The target is the flagellar protein FliS from Clostridia.

Target sequence: MYNQTSNAYQVYRDNEVLMASRGKLLVMLYEGAMKFLRYAQLSIDDKNYEEANKYFQKTQDIISELMVTLNMDFEVSKGLYSLYDYMKYRLVQANIKKDKEMIDEVYKMLSELKETWEKAMTMI

Starting nanobody, numbered sequentially along the chain: DVQLQASGGGSVQAGGSLRLSCVASQNIFNFTYMGWYRQVPGSQRERVALIMKKFIFYAGSVEGRFTISRDNAKNSIYLQMNNLKPEDSAVYYCRAKSGGDYWGQGTQVTVSS

Predicted complex (target, then binder):
């Protein structure tokens, strides 16, 4: 009796939680990537280039995760994939040159994507 | 020209607590970051804790024990140091970074066994 009511409620609630969880996970990934970019800049300021390389790699790993999770059946996902690919390329160049302005460029792109998802979550 | 005034160092037994303060001579909201470094004689300064607008860094050796905070109205940052260990003994320096790079005078922290 209460099992059937509980199961029906759980199915509906799980679907809502899964959609909200995806949005929160994306924001957390963008925030994590942005954090590691700032840590890379701190490392460059301290001339600790081994540490800077570590934070560049952590950022690259997050961007790769973002790319892997895209559903490529949607046209907008092809644009996002290209944008993430550009970010990875720029971060390779930023790491080679230890160029904090190139880091800022990628940081701003990630910040704009994060804000877009935050707005989308409040509308849902 | 930015001046940083650090205070709050002292001697304490292991397991004890100290709170460091750093007061800036100007509005701290516009710094890229502020924070604390420490140095033992003969070693390079090591990053301890820094606060940037959205993010905080902690060295792994202090995470969970130290807390950095900011009070924009007082142009100050603080380092609450709990569960202090002898390895935390050092001179602690406040730093602020923007277009310029500014350092305070050190404040000695001594943790005895």
């Amino acid at each position: 009796m209460y099992n059937q009511t509980s199961n029906a409620y759980q199915v509906y609630r799980d679907n809502e939680v899964l959609m909200a969880s995806r949005g929160k996970l994306l924001v957390m990934l963008y925030e994590g990537a942005m954090k590691f970019l700032r840590y890379a800049q701190l490392s460059i300021d301290d001339k600790n280039y081994e540490e800077a390389n570590k934070y560049f790699q952590k950022t690259q790993d997050i961007i790769s995760e973002l790319m892997v999770t895209l559903n490529m059946d949607f046209e907008v996902s092809k644009g996002l994939y290209s944008l993430y690919d550009y970010m990875k390329y720029r971060l390779v160049q930023a790491n080679i040159k230890k160029d904090k302005e190139m880091i800022d460029e990628v940081y701003k792109m990630l910040s704009e994507l994060k804000e877009t998802w935050e707005k989308a979550m409040t509308m849902i | 020209d930015v001046q940083l005034q650090a205070s709050g160092g002292g001697s304490v037994q292991a397991g004890g607590s100290l709170r460091l303060s750093c007061v800036a001579s100007q509005n701290i909201f516009n710094f890229t970051y502020m924070g604390w470094y420490r140095q033992v004689p003969g070693s390079q300064r090591e990053r301890v804790a820094l606060i940037m607008k959205k993010f905080i860094f902690y060295a792994g050796s202090v995470e969970g024990r130290f807390t950095i905070s900011r009070d924009n109205a007082k142009n100050s940052i603080y380092l609450q140091m709990n569960n202090l260990k002898p390895e935390d003994s050092a001179v602690y320096y406040c730093r602020a970074k923007s277009g310029g790079d500014y350092w305070g005078q050190g404040t000695q922290v001594t943790v005895s066994s």

Nothing here rests on binding measurements: every structure and outcome is a prediction.

## Design 1: position 55

Predicted effect on affinity of changing the nanobody's phenylalanine 55 to asparagine: essentially none. In this CDR2 position, the ring rests against target Met34, Lys35, Arg38 and Tyr107, while asparagine only grazes the last three. New contacts from binder Leu50 and Phe57 to target Leu42 may compensate. The starting sequence remains the parent.

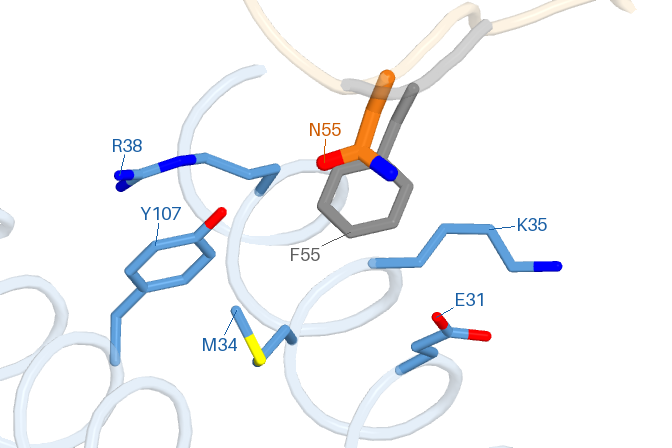
Phenylalanine 55 to asparagine near target Met34, Lys35, Arg38 and Tyr107, with the old side chain gray, the new one orange and target residues blue. In every panel, a dashed line is a polar contact in that particular model; the text counts only contacts that most of the models share.

## Design 2: position 57

So here's the deal with phenylalanine 57 to leucine: it is predicted to bind far worse. The CDR2 ring lies against target Tyr39, and with leucine the nanobody cannot be placed reliably. A broad aromatic face may matter here.

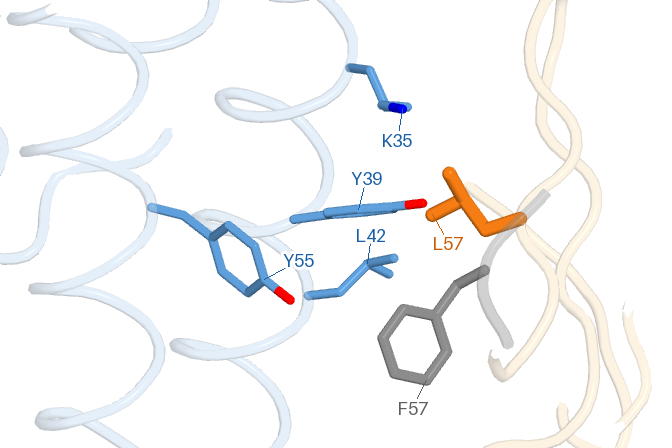
Phenylalanine 57 to leucine near target Tyr39 and Leu42.

## Design 3: position 55

Applied to the parent sequence, phenylalanine 55 to tyrosine is predicted to favor binding. Tyrosine keeps the ring's contacts and adds a hydrogen bond to target Glu31, which also gains a salt bridge from binder Lys54. The hydroxyl seems to supply a polar link without sacrificing packing. This becomes the parent sequence.

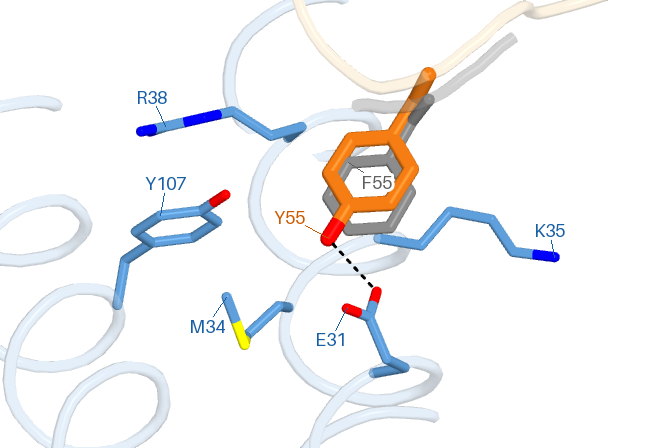
Phenylalanine 55 to tyrosine near target Glu31, Met34, Lys35, Arg38 and Tyr107.

## Design 4: position 52

Against the parent sequence, methionine 52 to tryptophan loses heavily on predicted affinity. This CDR2 side chain goes from touching target Tyr39 and Leu42 to touching Arg38, Gln41 and Leu42. Binder Tyr55 and Phe57 gain contacts, but the Lys54 salt bridge disappears, as does packing from binder Tyr55 to target Met34 and binder Arg47 to target Leu42. The rigid bulk probably displaces its neighbors.

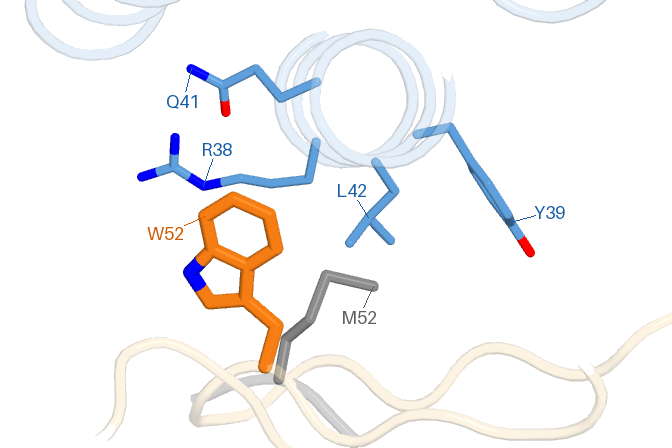
Methionine 52 to tryptophan near target Arg38, Tyr39, Gln41 and Leu42.

## Design 5: position 53

Expected effect on affinity of lysine 53 to glutamate: detrimental. The CDR2 lysine has no lasting contact with FliS, whereas glutamate meets target Phe36 in a different binding pose. Local contacts do not explain the shift.

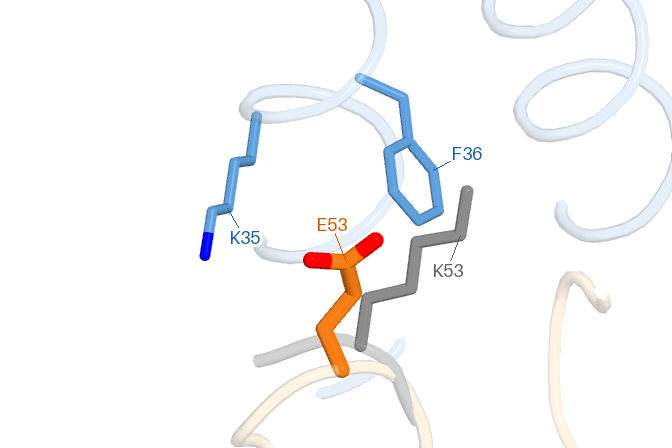
Lysine 53 to glutamate near target Lys35 and Phe36, with the old binder overlaid on the new pose.

## Design 6: position 55

With tyrosine 55 to proline, the story is weaker predicted binding. Proline touches only target Arg38, giving up the Glu31 hydrogen bond and most of the packing, and binder Arg47 leaves target Leu42. Its small, backbone-bound ring probably cannot cover the same surface.

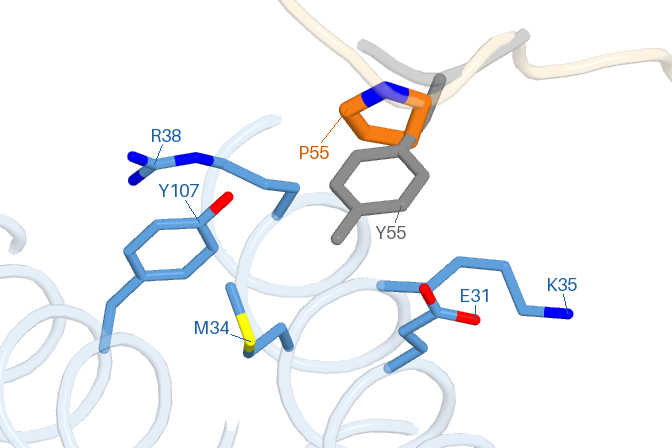
Tyrosine 55 to proline near target Glu31, Met34, Lys35, Arg38 and Tyr107.

## Design 7: position 54

In the parent sequence, lysine 54 to arginine is expected to favor binding. Both residues bridge from CDR2 to target Glu31 and sit near the like charge of target Lys114. The unchanged contacts leave the gain unexplained, though arginine's broad charged group may pair better with glutamate. Arg54 joins the parent sequence.

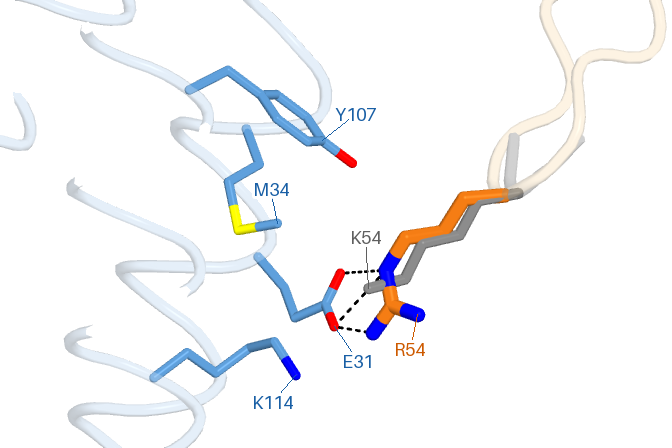
Lysine 54 to arginine near target Glu31 and Lys114.

## Design 8: positions 50 and 57

Against the parent sequence, leucine 50 to alanine plus phenylalanine 57 to tryptophan wins on predicted affinity. Ala50, in CDR2, still touches target Leu42. Trp57 keeps its contacts with target Tyr39 and Leu42 and adds a hydrogen bond to the target's own Tyr55. Elsewhere, binder Tyr55 settles against target Glu31, and binder Met52 leaves target Leu42.

Alanine may make room for the larger ring, but neither mutation can be credited alone. Both enter the parent sequence.

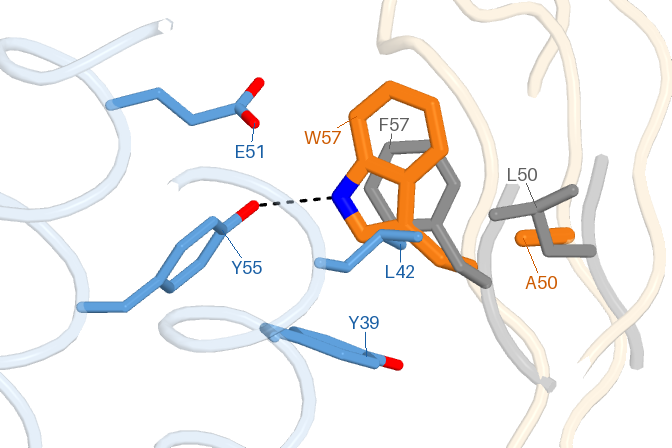
Leucine 50 to alanine and phenylalanine 57 to tryptophan near target Tyr39, Leu42 and Tyr55.

## Design 9: positions 54 and 55

Predicted effect on affinity of arginine 54 to tyrosine with tyrosine 55 to valine: strongly detrimental. Tyr54 merely brushes target Tyr107, and Val55 touches only target Lys35. The salt bridge and hydrogen bond to target Glu31 vanish together, so the cost cannot be divided between the mutations.

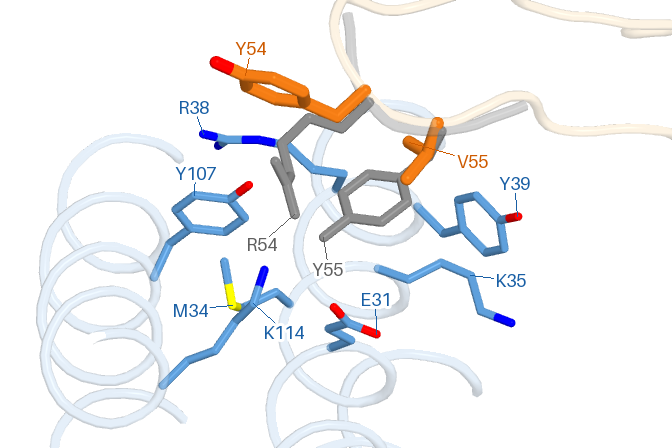
Arginine 54 to tyrosine and tyrosine 55 to valine near target Glu31, Lys35 and Tyr107.

## Design 10: positions 56 and 97

Here's the deal with isoleucine 56 to tyrosine plus lysine 97 to tyrosine: predicted binding is far worse. In the parent sequence, Ile56 in CDR2 hydrogen-bonds through its backbone to target Tyr39, and Lys97 in CDR3 sits near target Lys100. The variant has no dependable pose, and either mutation could be responsible.

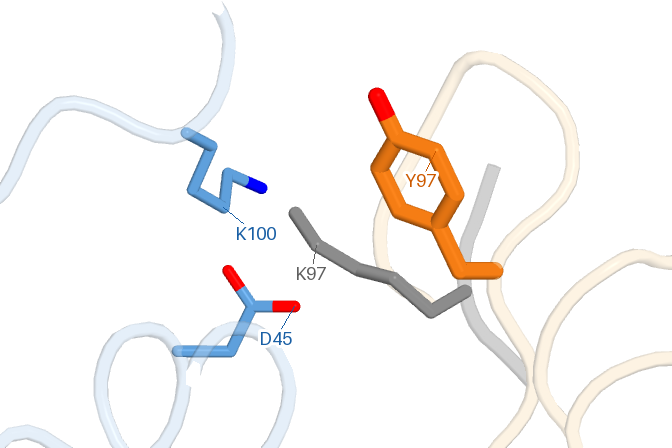
Lysine 97 to tyrosine near target Asp45 and Lys100, with the variant overlaid on the earlier design's pose.

## Design 11: position 54

Applied to the parent sequence, arginine 54 to glycine strongly disfavors binding in the prediction. Glycine cannot bridge to target Glu31, and binder Tyr55 also loses its hydrogen bond and packing there. Arginine may help hold its neighbor in place.

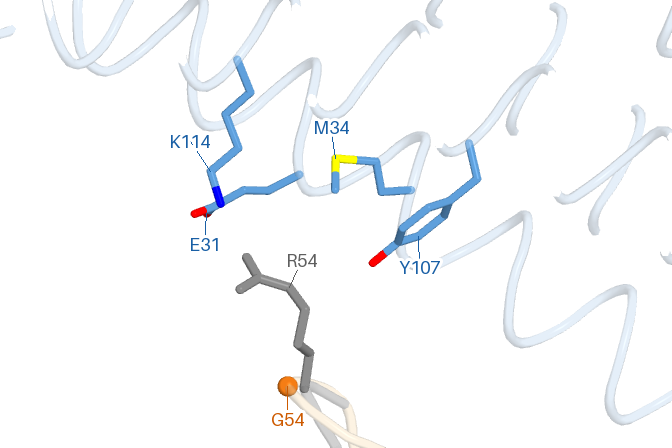
Arginine 54 to glycine near target Glu31 and Lys114.

## Design 12: position 55

Compared with the parent sequence, tyrosine 55 to leucine loses badly on predicted affinity. Leucine reaches target Lys35 and Arg38 but not Met34 or Glu31, and binder Arg54 loses its salt bridge. Binder Arg54 and Lys97 move away from nearby target lysines, evidently too little compensation. Hydrophobicity alone seems insufficient here.

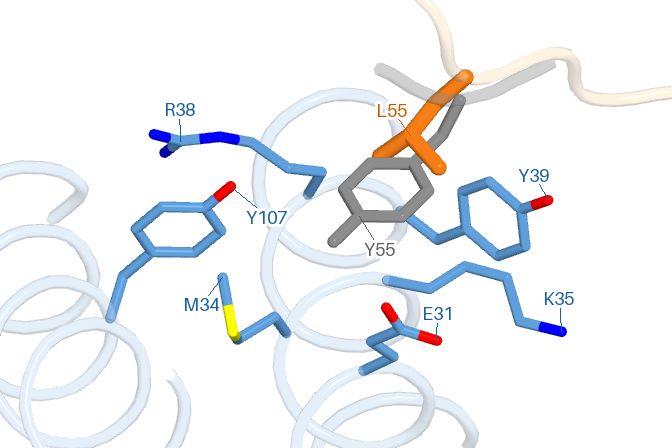
Tyrosine 55 to leucine near target Glu31, Met34, Lys35 and Arg38.

## Design 13: position 57

Expected effect on affinity of tryptophan 57 to valine: strongly detrimental. Valine still meets target Tyr39 but loses Leu42 and the hydrogen bond to target Tyr55. Binder Met52 returns to target Leu42, apparently a poor substitute for the large ring.

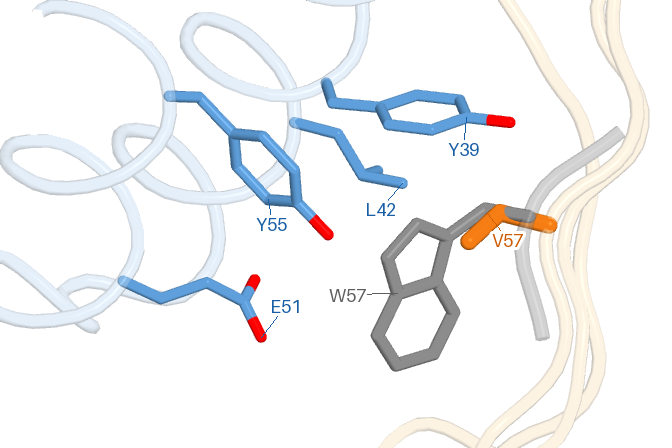
Tryptophan 57 to valine near target Tyr39, Leu42 and Tyr55.

## Design 14: position 55

As for tyrosine 55 to valine alone, it is predicted to bind far worse. Valine trades all of tyrosine's contacts for target Tyr39. Binder Met52 gains target Leu42, but binder Arg54 loses its bridge to target Glu31, suggesting again that positions 54 and 55 support each other.

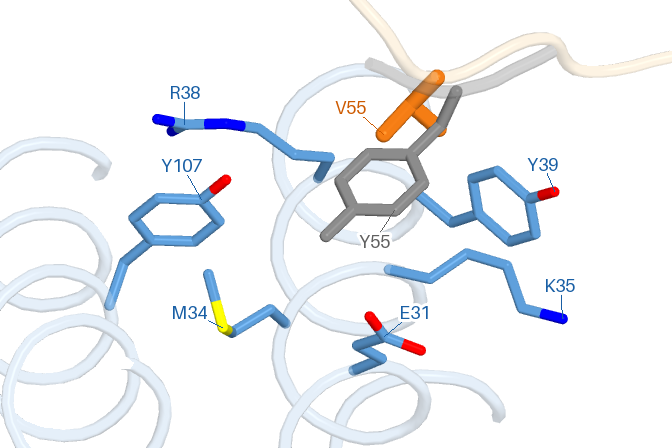
Tyrosine 55 to valine near target Glu31, Met34, Lys35, Arg38 and Tyr39.

## Design 15: position 95

In the parent sequence, arginine 95 to leucine is expected to disfavor binding sharply. The CDR3 arginine forms a salt bridge with target Asp46, while leucine finds no stable partner. Losing that charge pair probably outweighs any relief from binder Lys97 leaving target Lys100.

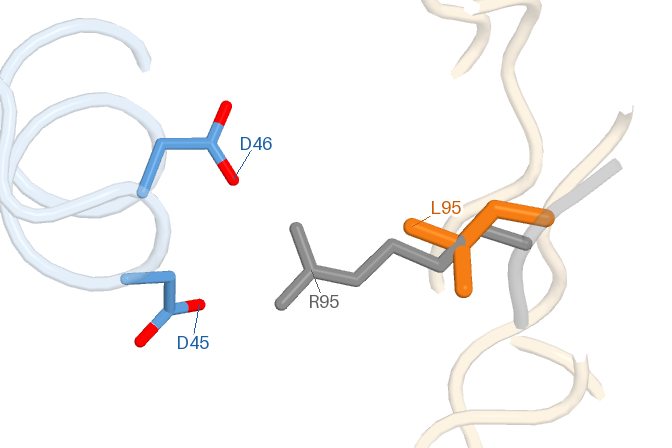
Arginine 95 to leucine near target Asp45 and Asp46.

## Design 16: positions 54 and 57

Against the parent sequence, arginine 54 to threonine plus tryptophan 57 to leucine loses heavily on predicted affinity. Short, neutral threonine only skims target Glu31. Leucine keeps target Tyr39 but gives up Leu42 and the hydrogen bond to target Tyr55. Both losses plausibly contribute.

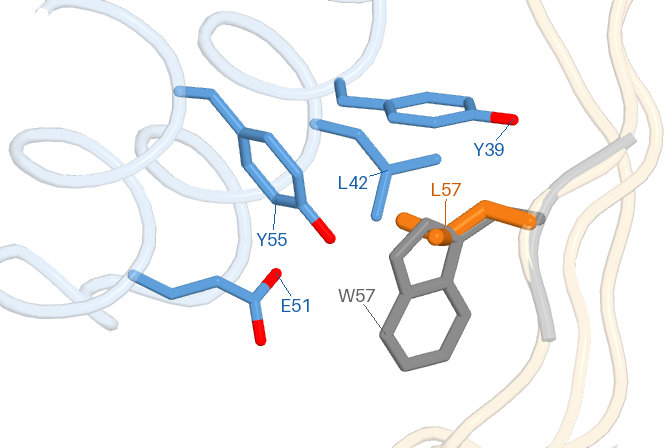
Tryptophan 57 to leucine near target Tyr39, Leu42 and Tyr55.

## Design 17: position 97

Predicted effect on affinity of lysine 97 to isoleucine: strongly detrimental. Removing a positive charge near target Lys100 might seem helpful, but the nanobody adopts another pose, with isoleucine against target Ser82 and Tyr86. The original contacts do not explain why.

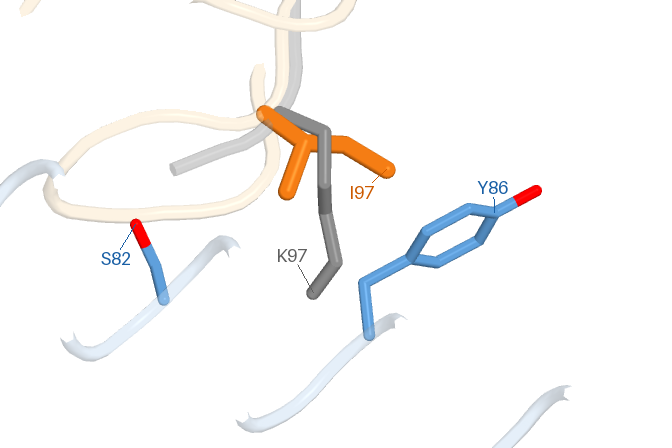
Lysine 97 to isoleucine near target Ser82 and Tyr86, with the old binder overlaid on the new pose.

## What FliS wants from a binder

Design 8 is the best overall, carrying Ala50, Arg54, Tyr55 and Trp57. It is predicted to bind far better than the starting nanobody, with a confidently modelled interface.

Final sequence: DVQLQASGGGSVQAGGSLRLSCVASQNIFNFTYMGWYRQVPGSQRERVAAIMKRYIWYAGSVEGRFTISRDNAKNSIYLQMNNLKPEDSAVYYCRAKSGGDYWGQGTQVTVSS

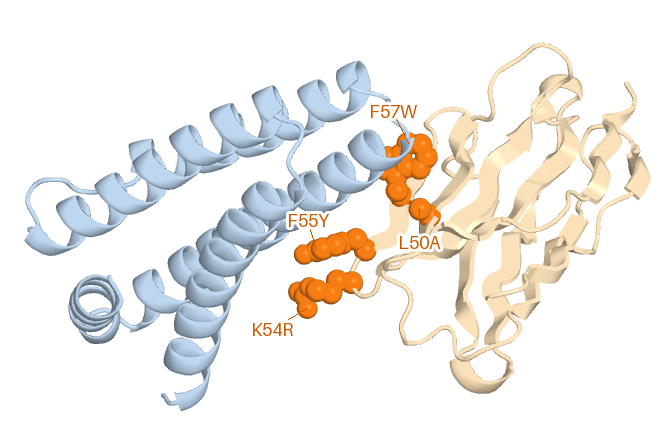
The final complex, with FliS pale blue, the nanobody pale orange and mutated side chains as orange spheres.

The predictions favor a CDR2 fitted to the target's helical surface. Binder position 54 suits arginine, paired with target Glu31. Position 55 suits tyrosine, which bonds to the same glutamate and covers target Met34, Lys35 and Arg38. Position 57 suits a large aromatic against target Tyr39 and Leu42, best as tryptophan alongside binder Ala50.

They also favor keeping binder Arg95 opposite target Asp46. Binder Tyr33, Tyr37 and Arg47 provide further polar links to the acidic patch of target Asp45, Asp46 and Glu51, though none was varied.

The changes to avoid, by these predictions, are aliphatic residues at binder positions 55 and 57, loss of positive charge at 54 or 95, and tryptophan at 52. Binder Lys53 and Lys97 are also best kept, since replacing either alone shifts the pose and weakens predicted binding.